Researcher: The target is the CRISPR-associated endoribonuclease Cas2 from Porphyromonas, and the binder is a nanobody, numbered sequentially along its chain.

Target: MSSKILIAYDISSHRCRQRVAKSLENYGIRVNKSVFICTIKTENQLNSLLDTFRPIISRKDSLFILPLCSRCYANAWFEEKKYSPKSRRKRKTKII

Starting design: QVQLQESGGGLVQAGGSLRLSCAASGRTSNLQAIGWFRQAPGKEREFVATIFSFMNSKYYTDSVKGRFTISRDNAKNTVYLQMNSLKPDDTAVYYCAAGRIIRVNFDYPDRWQYWGQGTQVTVSS

Computed backbone of the complex, before any changes:
């Protein structure tokens, strides 16, 4: 099992949604509007993530975690964000 | 497609211990979380503890931290809840629950897909 996880969310409050997205940038990269691929290597890191996000989201909100195997992550397709002028690869991120 | 069977409930004096078991059968390979809820008479079902397949990470509600320990025996597809230093407030029907996705708002019962029938725990003073 790799240290990569996919996090996807559906959060009603705009303010809470922005807080979650901003915090997730500390754990990984955004690969779609409400989807991040993050690196979590230890139980303590996972629990810190849970403690950070649980008080932000409500009962009606959804935030879930999908662990990614190393092969699944290595073969993932996603569009590259335009943060680097040398980026030439174009990939479509698929969530299976 | 997943069946959960709880066992190990009973009557115990305050300060005592019990170990609950939750045996999972059926299509269990894709379960990502197994946990425990409890329901006291006249109250809503409340979260107690969970163990995730990811890193065997464990999470406990505050009122049971330090007293309860959740663990897993993968060979038996069984999750245990060791309950120590029991208090009368722990009296409830304990339910095992399972889900195929790790959810951050796992406190809420409607986020869990599979449920056992429950086992009674009674803690006398």
């Amino acid at each position: 099992m790799s240290s990569k996880i996919l996090i996807a969310y559906d959060i009603s409050s705009h303010r809470c949604r922005q807080r979650v997205a901003k915090s997730l940038e500390n754990y990984g990269i955004r690969v779609n509007k409400s989807v991040f691929i993050c690196t979590i290597k230890t139980e303590n890191q996972l629990n810190s993530l849970l403690d950070t996000f649980r008080p932000i989201i409500s009962r009606k909100d959804s935030l879930f975690i999908l662990p990614l195997c190393s092969r699944c992550y290595a073969n993932a397709w996603f569009e590259e964000k335009k943060y680097s002028p040398k980026s030439r690869r174009k990939r479509k991120t698929k969530i299976i | 497609q997943v069946q959960l069977q709880e066992s190990g409930g009973g009557l115990v004096q305050a300060g005592g211990s019990l170990r609950l078991s939750c045996a999972a059968s059926g299509r269990t390979s894709n379960l990502q979380a197994i946990g425990w809820f409890r329901q006291a008479p006249g109250k809503e079902r409340e979260f107690v503890a969970t163990i995730f397949s990811f890193m065997n990470s464990k999470y406990y509600t505050d009122s049971v931290k330090g007293r309860f320990t959740i663990s897993r025996d993968n060979a038996k597809n069984t999750v245990y809840l060791q309950m120590n230093s029991l208090k009368p407030d722990d009296t409830a029907v304990y339910y095992c629950a399972a889900g195929r996705i790790i959810r951050v708002n796992f406190d809420y019962p409607d986020r869990w897909q599979y449920w056992g029938q429950g086992t009674q725990v009674t803690v006398s003073s």

How does the nanobody sit?

Modeller: Mainly through CDR2 and CDR3. Every structure here is computed, and every effect on binding comes from a calculation rather than a measurement. In CDR3, the binder's Ile102 and Val104 form backbone hydrogen bonds with Ile65 and Leu63 in a target strand. The Val104 side chain nestles among the target's Leu50, Phe53, Arg54, Ile57 and Leu63. Further along, the binder's Asp107 and Asp110 form salt bridges with the target's Arg54 and Arg59. CDR2 covers the target's surface around Ile5, Ile40 and the helix that runs from Glu43 to Arg54.

Researcher: The binder's Ser57, in CDR2, rests against the target's Glu43. What does Ser57Thr do?

Modeller: Predicted binding is essentially unchanged. Threonine keeps the Glu43 contact and also reaches the target's Leu46, but its extra methyl group apparently adds little. The starting design remains the parent, the one the next edit is made on.

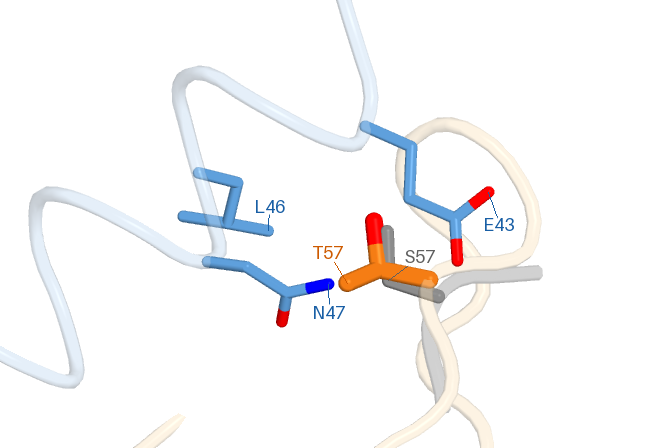
Ser57Thr near the target's Glu43, Leu46 and Asn47, with the old side chain gray, the new one orange and target residues blue. In every panel, a dashed line is a polar contact in that particular model; the text follows the consensus of the predictions, so the two can differ.

Researcher: In CDR3, Asp110 pairs with Arg59 on a target loop. What about Asp110Glu?

Modeller: That is expected to enhance affinity, and it becomes the parent. The salt bridge persists, while the binder's Phe54 loses touch with the target's Leu46. Glutamate carries the same charge on a longer arm, which may let it meet the arginine at a better angle.

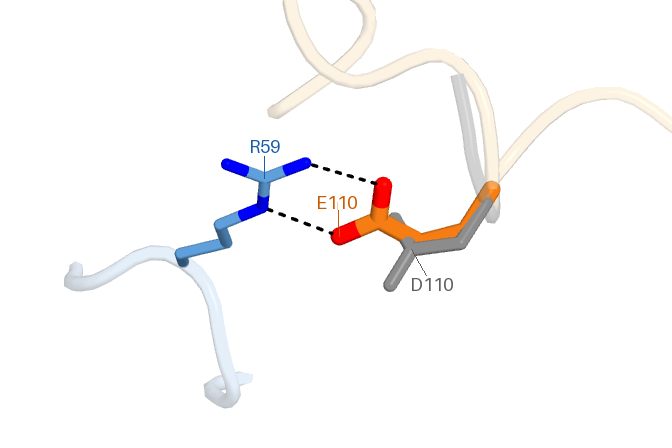
Asp110Glu beside the target's Arg59.

Researcher: Met55 in CDR2 lies over the target's Ile40, Lys41 and Thr42. How does Met55Tyr fare?

Modeller: It ranks about level with the parent and is set aside. Tyrosine hydrogen-bonds to the backbone of Ile40 and Lys41 and extends to Glu43. However, the binder's Lys58 and Tyr59 lose hydrogen bonds to the target helix, so gains and losses may cancel.

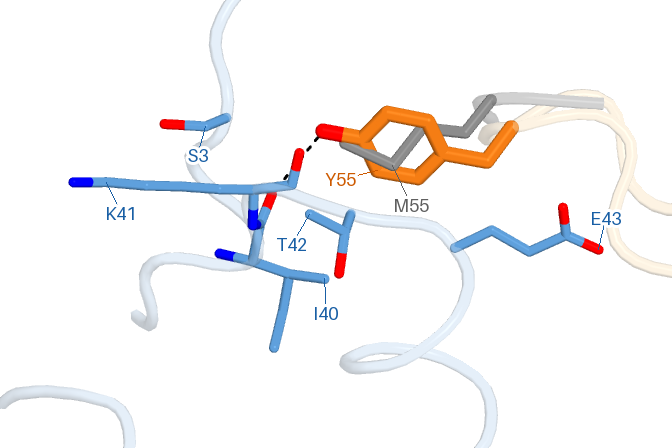
Met55Tyr with the target's Ile40, Lys41, Thr42 and Glu43.

Researcher: Ile102 in CDR3 bonds backbone to backbone with the target's Ile65 and touches both it and Pro67. And Ile102Leu?

Modeller: The prediction barely moves, so isoleucine stays. Leucine gives up Pro67 but retains Ile65 and the backbone bond, which probably matters more than the exact branching of the side chain.

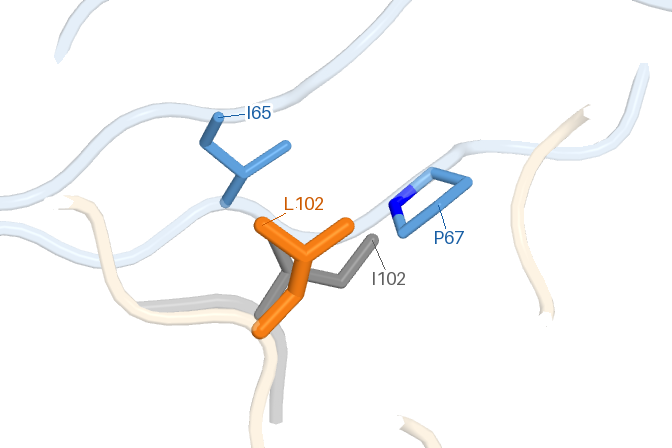
Ile102Leu next to the target's Ile65 and Pro67.

Researcher: Tyr108, also in CDR3, leans on the target's Arg59. What happens with Tyr108Ile?

Modeller: It is predicted to bind more weakly and is dropped. Isoleucine still touches Arg59, so the contacts alone don't explain the loss. Its branch close to the backbone may fit this spot poorly.

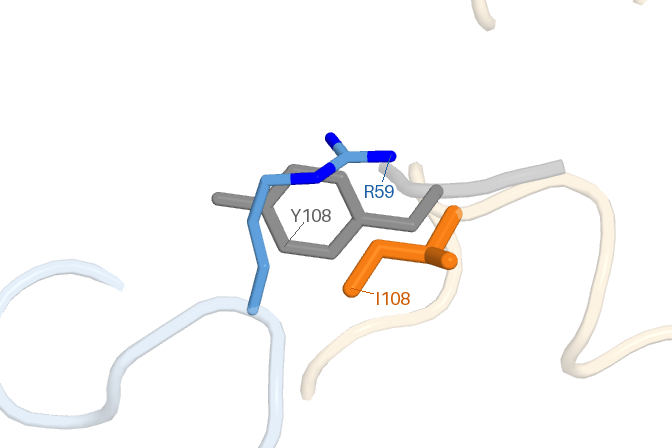
Tyr108Ile against the target's Arg59.

Researcher: And Tyr108Trp, setting a larger ring where tyrosine meets that arginine?

Modeller: This design ranks worse, and the parent stands. Tryptophan touches the target's Ser58 as well as Arg59, but the binder's Tyr59 and Val104 both lose contact with the target's Leu50. The added bulk may disturb packing nearer the centre of the interface.

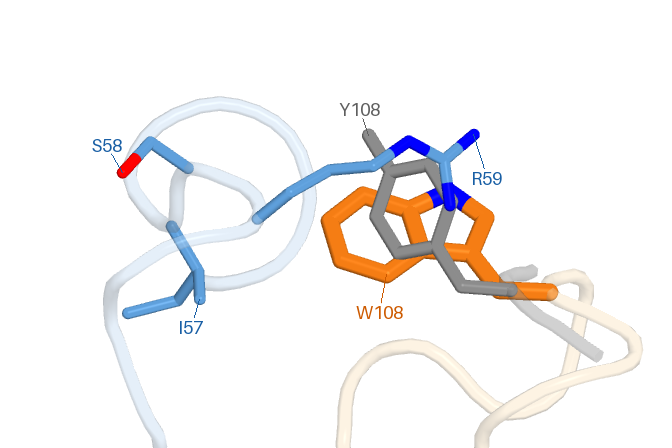
Tyr108Trp alongside the target's Ile57, Ser58 and Arg59.

Researcher: Ile101 in CDR3 sits against Phe64 on the target strand. What does Ile101Val give?

Modeller: It comes out ahead in the prediction and is carried forward. Valine keeps the Phe64 contact. Elsewhere, the binder's Gln32, Phe54 and Met55 pick up the target's Pro67, Leu46 and Glu43, respectively, although the binder's Lys58 loses its backbone hydrogen bonds. A smaller side chain may let the loops settle differently.

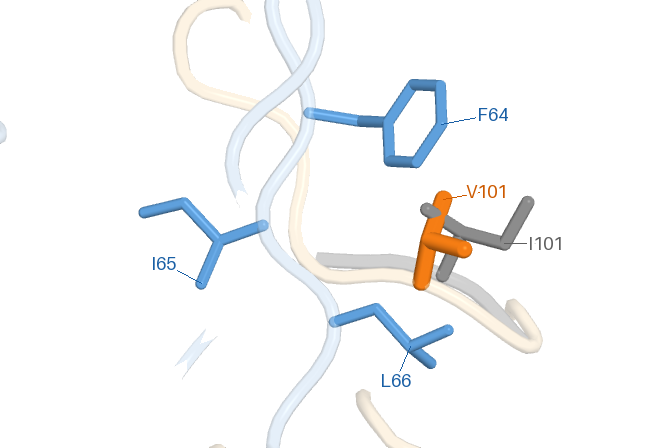
Ile101Val near the target's Phe64, Ile65 and Leu66.

Researcher: Back at Tyr108 and its contact with the target's Arg59, what about Tyr108Ser?

Modeller: Predicted binding is reduced, so tyrosine stays. Serine makes no lasting contact with the target, and the binder's Arg111 loses a hydrogen bond to the backbone of the target's Lys60. Serine is probably too small to cover the arginine.

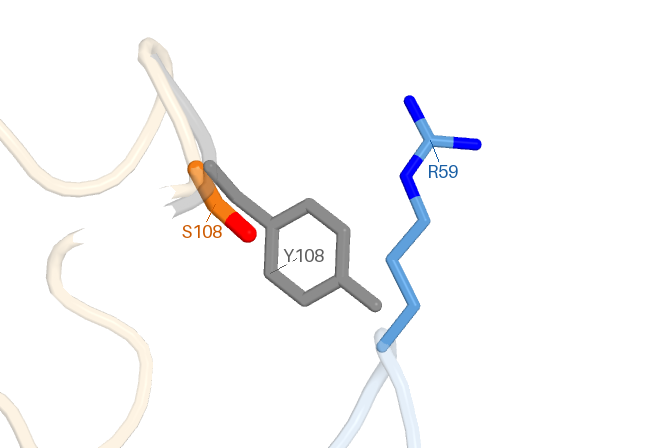
Tyr108Ser with the target's Arg59.

Researcher: Arg103 in CDR3 hydrogen-bonds to the target's Ser62 and lies along Phe64. How does Arg103Val compare?

Modeller: It comes out behind in the prediction and is not kept. Valine still touches Phe64 but no longer reaches Ser62, and the bond from the binder's Arg111 to the target's Lys60 is lost here too. A short side chain likely leaves too much of this strand uncovered.

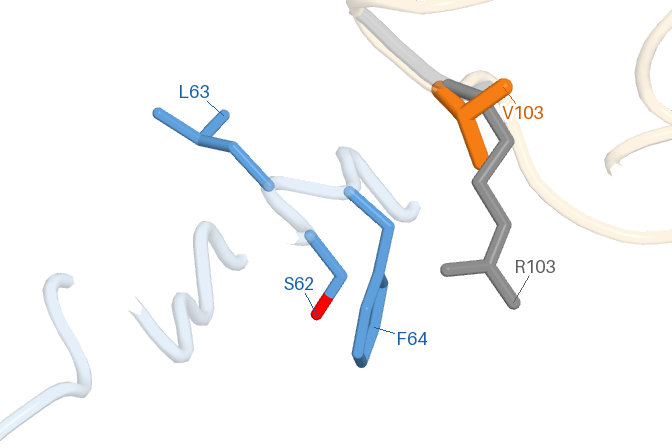
Arg103Val over the target's Ser62, Leu63 and Phe64.

Researcher: Phe54 in CDR2 occupies a hydrophobic patch formed by the target's Ile5, Ile40, Leu46 and Pro67. What does Phe54Leu do?

Modeller: It is predicted to bind more tightly and becomes the parent. Leucine holds only Ile5 and Leu46, while the binder's Met55 takes up Ile40. A flexible aliphatic side chain may suit the patch better than a rigid ring, even though it touches less.

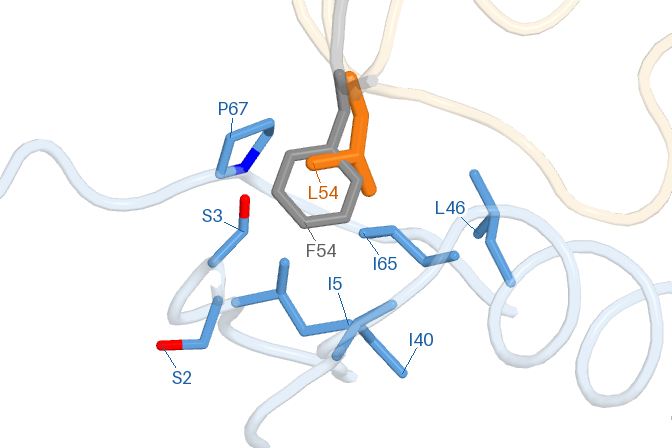
Phe54Leu among the target's Ile5, Ile40, Leu46 and Pro67.

Researcher: Met55 now contacts the target's Ile40, Thr42 and Glu43. What about Met55Asp?

Modeller: It ranks far worse and is discarded. The prediction yields no reliable placement of the binder, so new contacts can't be described. Plausibly, a short, negatively charged side chain gives up the nonpolar contact with Ile40 and is repelled by Glu43.

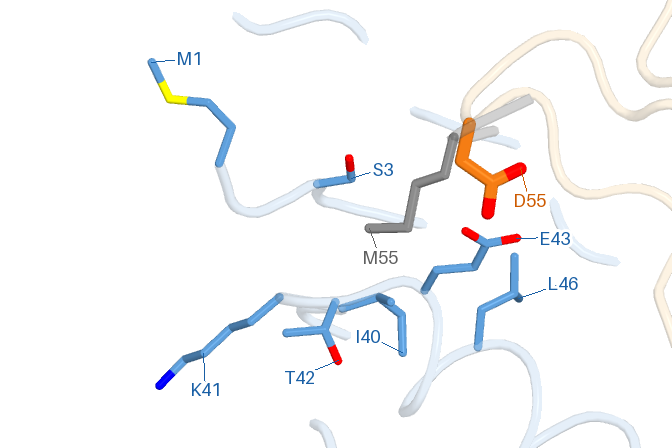
Met55Asp laid onto the earlier design's pose, near the target's Ile40, Lys41, Thr42 and Glu43.

Researcher: Tyr108 still rests on the target's Arg59. How does Tyr108Leu fare?

Modeller: Predicted binding is about the same, and the parent is retained. Leucine maintains the Arg59 contact, so a ring seems optional. Since isoleucine, tryptophan and serine fall behind, shape and size probably both count, though those edits are made on earlier parents.

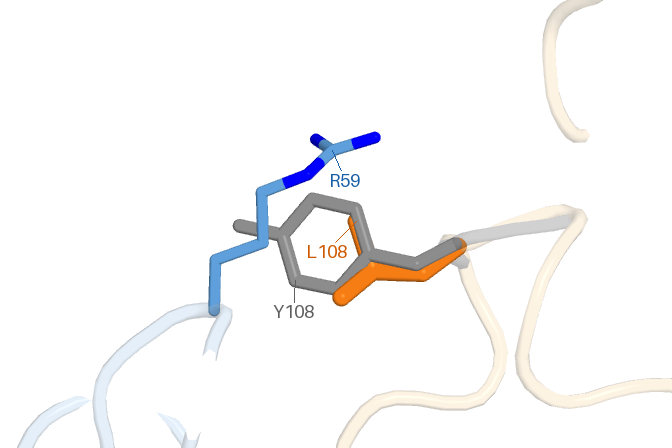
Tyr108Leu facing the target's Arg59.

Researcher: The binder's Leu54 touches the target's Ile5 and Leu46. What happens with Leu54Val?

Modeller: That is expected to reduce affinity, so leucine stays. Valine touches both residues and Pro67 too, but the binder's Ser57, Tyr59 and Val104 lose hydrogen bonds to the target's Glu43, Asn47 and Arg54, despite some new contacts along that helix. CDR2 may have to shift to bring the shorter side chain into the patch.

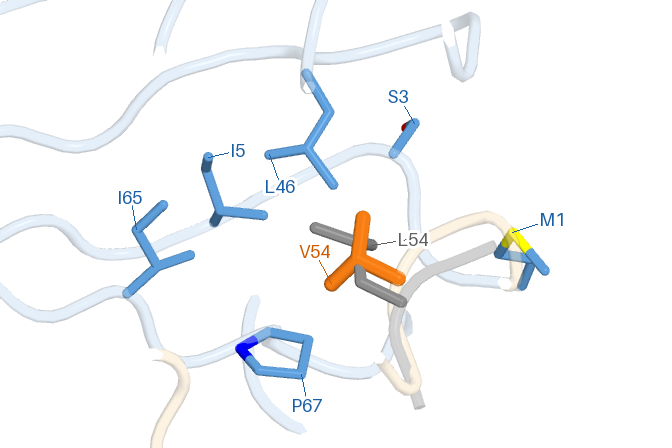
Leu54Val with the target's Ile5, Leu46, Ile65 and Pro67.

Researcher: Asp107 in CDR3 forms a salt bridge with the target's Arg54. And Asp107Asn?

Modeller: It ranks roughly even with the parent and is not adopted. The neutral asparagine only grazes Arg54, while the binder's Phe52 gains contact with the target's Leu50. Either this salt bridge contributes little or the new packing makes up for it.

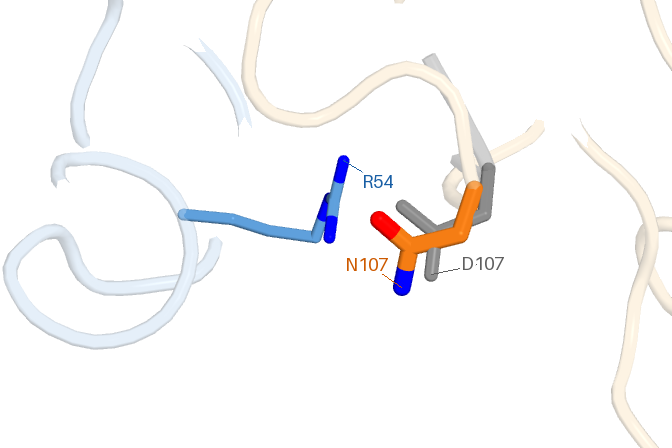
Asp107Asn beside the target's Arg54.

Researcher: Glu110 makes the salt bridge to the target's Arg59. What does Glu110Leu do?

Modeller: It is predicted to bind far more weakly, and glutamate stays. Leucine finds no stable partner and the whole pose shifts, with CDR2 losing its bonds to the target's Glu43 and Asn47. This charge pair appears to help hold the nanobody in position, unlike the one at the binder's Asp107.

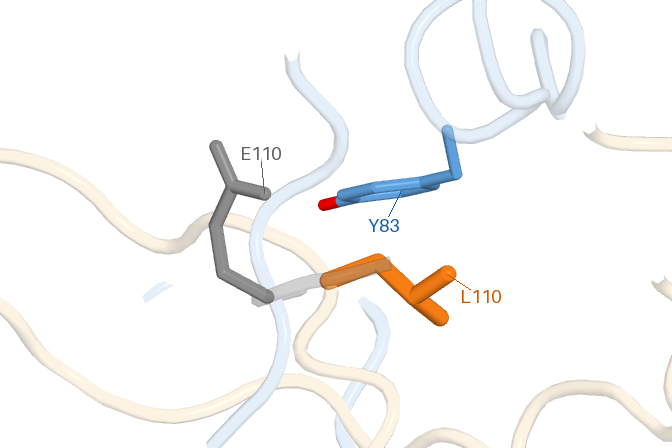
Glu110Leu with the old binder laid onto the new pose, and the target's Tyr83 drawn.

Researcher: Returning to Arg103, with its hydrogen bond to the target's Ser62 and its contact with Phe64, what about Arg103Tyr?

Modeller: Predicted binding is improved, making this the parent. Tyrosine lies across both Ser62 and Phe64 without the hydrogen bond, and the binder's Gln32 and Leu54 gain the target's Leu66 and Pro67. Taken with the valine result, this suggests that covering the strand matters more than charge, and that a ring suits Phe64.

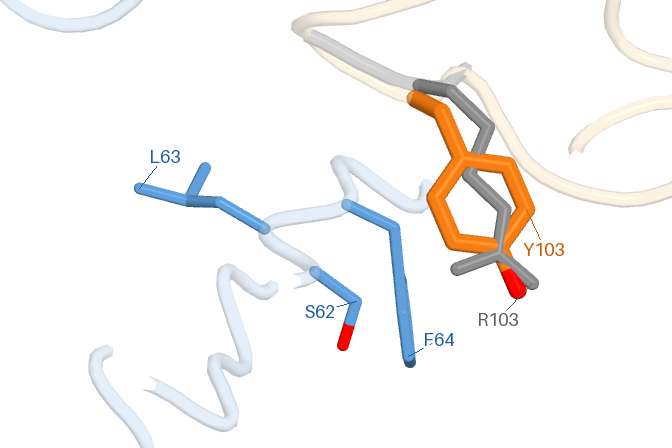
Arg103Tyr above the target's Ser62, Leu63 and Phe64.

Researcher: The binder's Tyr59 in CDR2 hydrogen-bonds to the target's Asn47 and touches Leu50. How does Tyr59Phe compare?

Modeller: The prediction shows no real difference, so the parent holds. Phenylalanine loses the hydrogen bond but keeps Leu50. The hydroxyl seems dispensable, perhaps because water can satisfy Asn47 equally well.

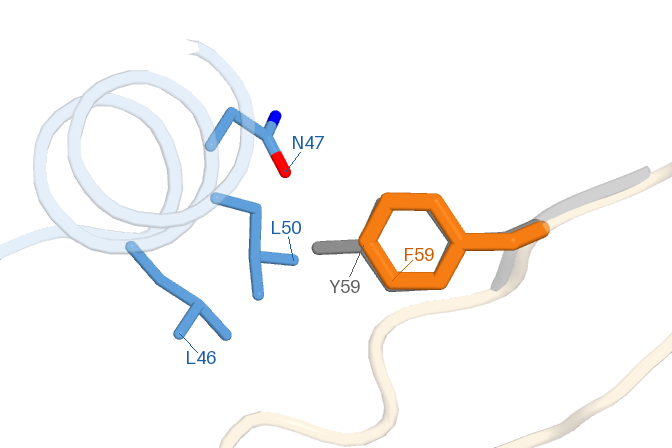
Tyr59Phe near the target's Leu46, Asn47 and Leu50.

Researcher: Asn105 in CDR3 touches the target's Ile57 and hydrogen-bonds to the backbone of Asp61. What does Asn105Ile give?

Modeller: Predicted binding is effectively unchanged, and asparagine is kept. Isoleucine trades the hydrogen bond for nonpolar contact with Arg54 and still touches Ile57, while the binder's Val104 loses Ile57 and its Arg111 loses Lys60. The exchange looks about even.

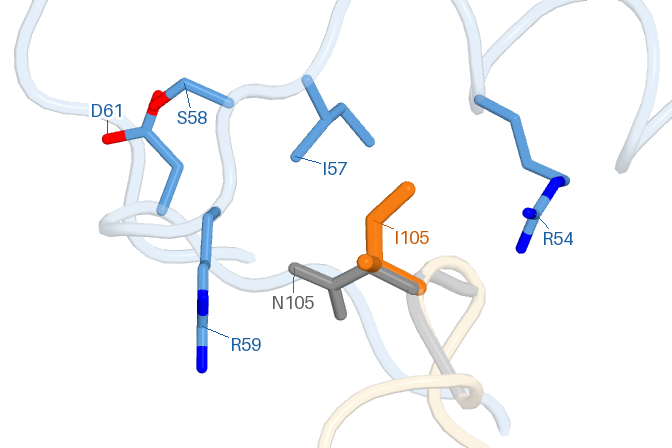
Asn105Ile among the target's Arg54, Ile57, Arg59 and Asp61.

Researcher: Which design is best overall?

Modeller: The one combining Asp110Glu, Ile101Val, Phe54Leu and Arg103Tyr. It ranks far better than the start, and its predicted interface is confident.

Final design: QVQLQESGGGLVQAGGSLRLSCAASGRTSNLQAIGWFRQAPGKEREFVATIFSLMNSKYYTDSVKGRFTISRDNAKNTVYLQMNSLKPDDTAVYYCAAGRVIYVNFDYPERWQYWGQGTQVTVSS

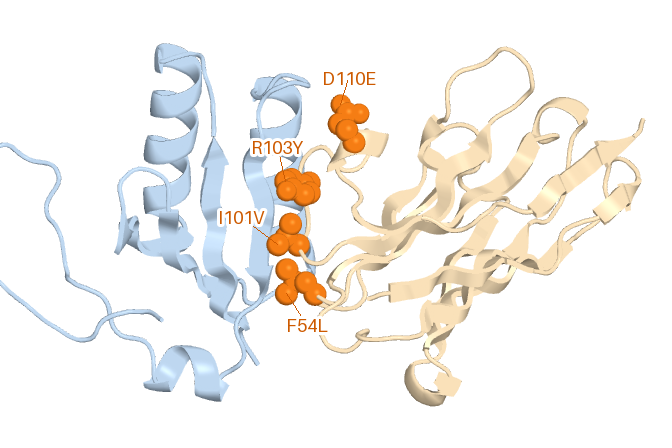
The whole final complex, with the target pale blue, the binder pale orange and side chains that differ from the start as orange spheres.

Researcher: So what does this target want from a binder?

Modeller: The predictions favor a CDR3 that pairs with the target strand at Leu63 and Ile65, through binder positions 104 and 102. Val104 fills the hydrophobic space between that strand and the helix, though no edit tests it. Over the target's Phe64, they favor a compact valine at 101 and a broad tyrosine at 103 that also reaches Ser62.

At the target's Arg59, they favor an acid at binder position 110, glutamate over aspartate, with tyrosine or leucine alongside at 108. In CDR2, they favor leucine at 54 for the patch around the target's Ile5 and Leu46, and a sizeable uncharged residue, methionine or tyrosine, at 55. The polar groups at binder positions 59, 105 and 107 each appear replaceable.

The predictions weigh most heavily against replacing the acid at 110 with leucine or placing aspartate at 55, near the target's Glu43. They also disfavor valine at 54 or 103, and serine, isoleucine or tryptophan at 108, where a close fit seems to count for more than extra contact.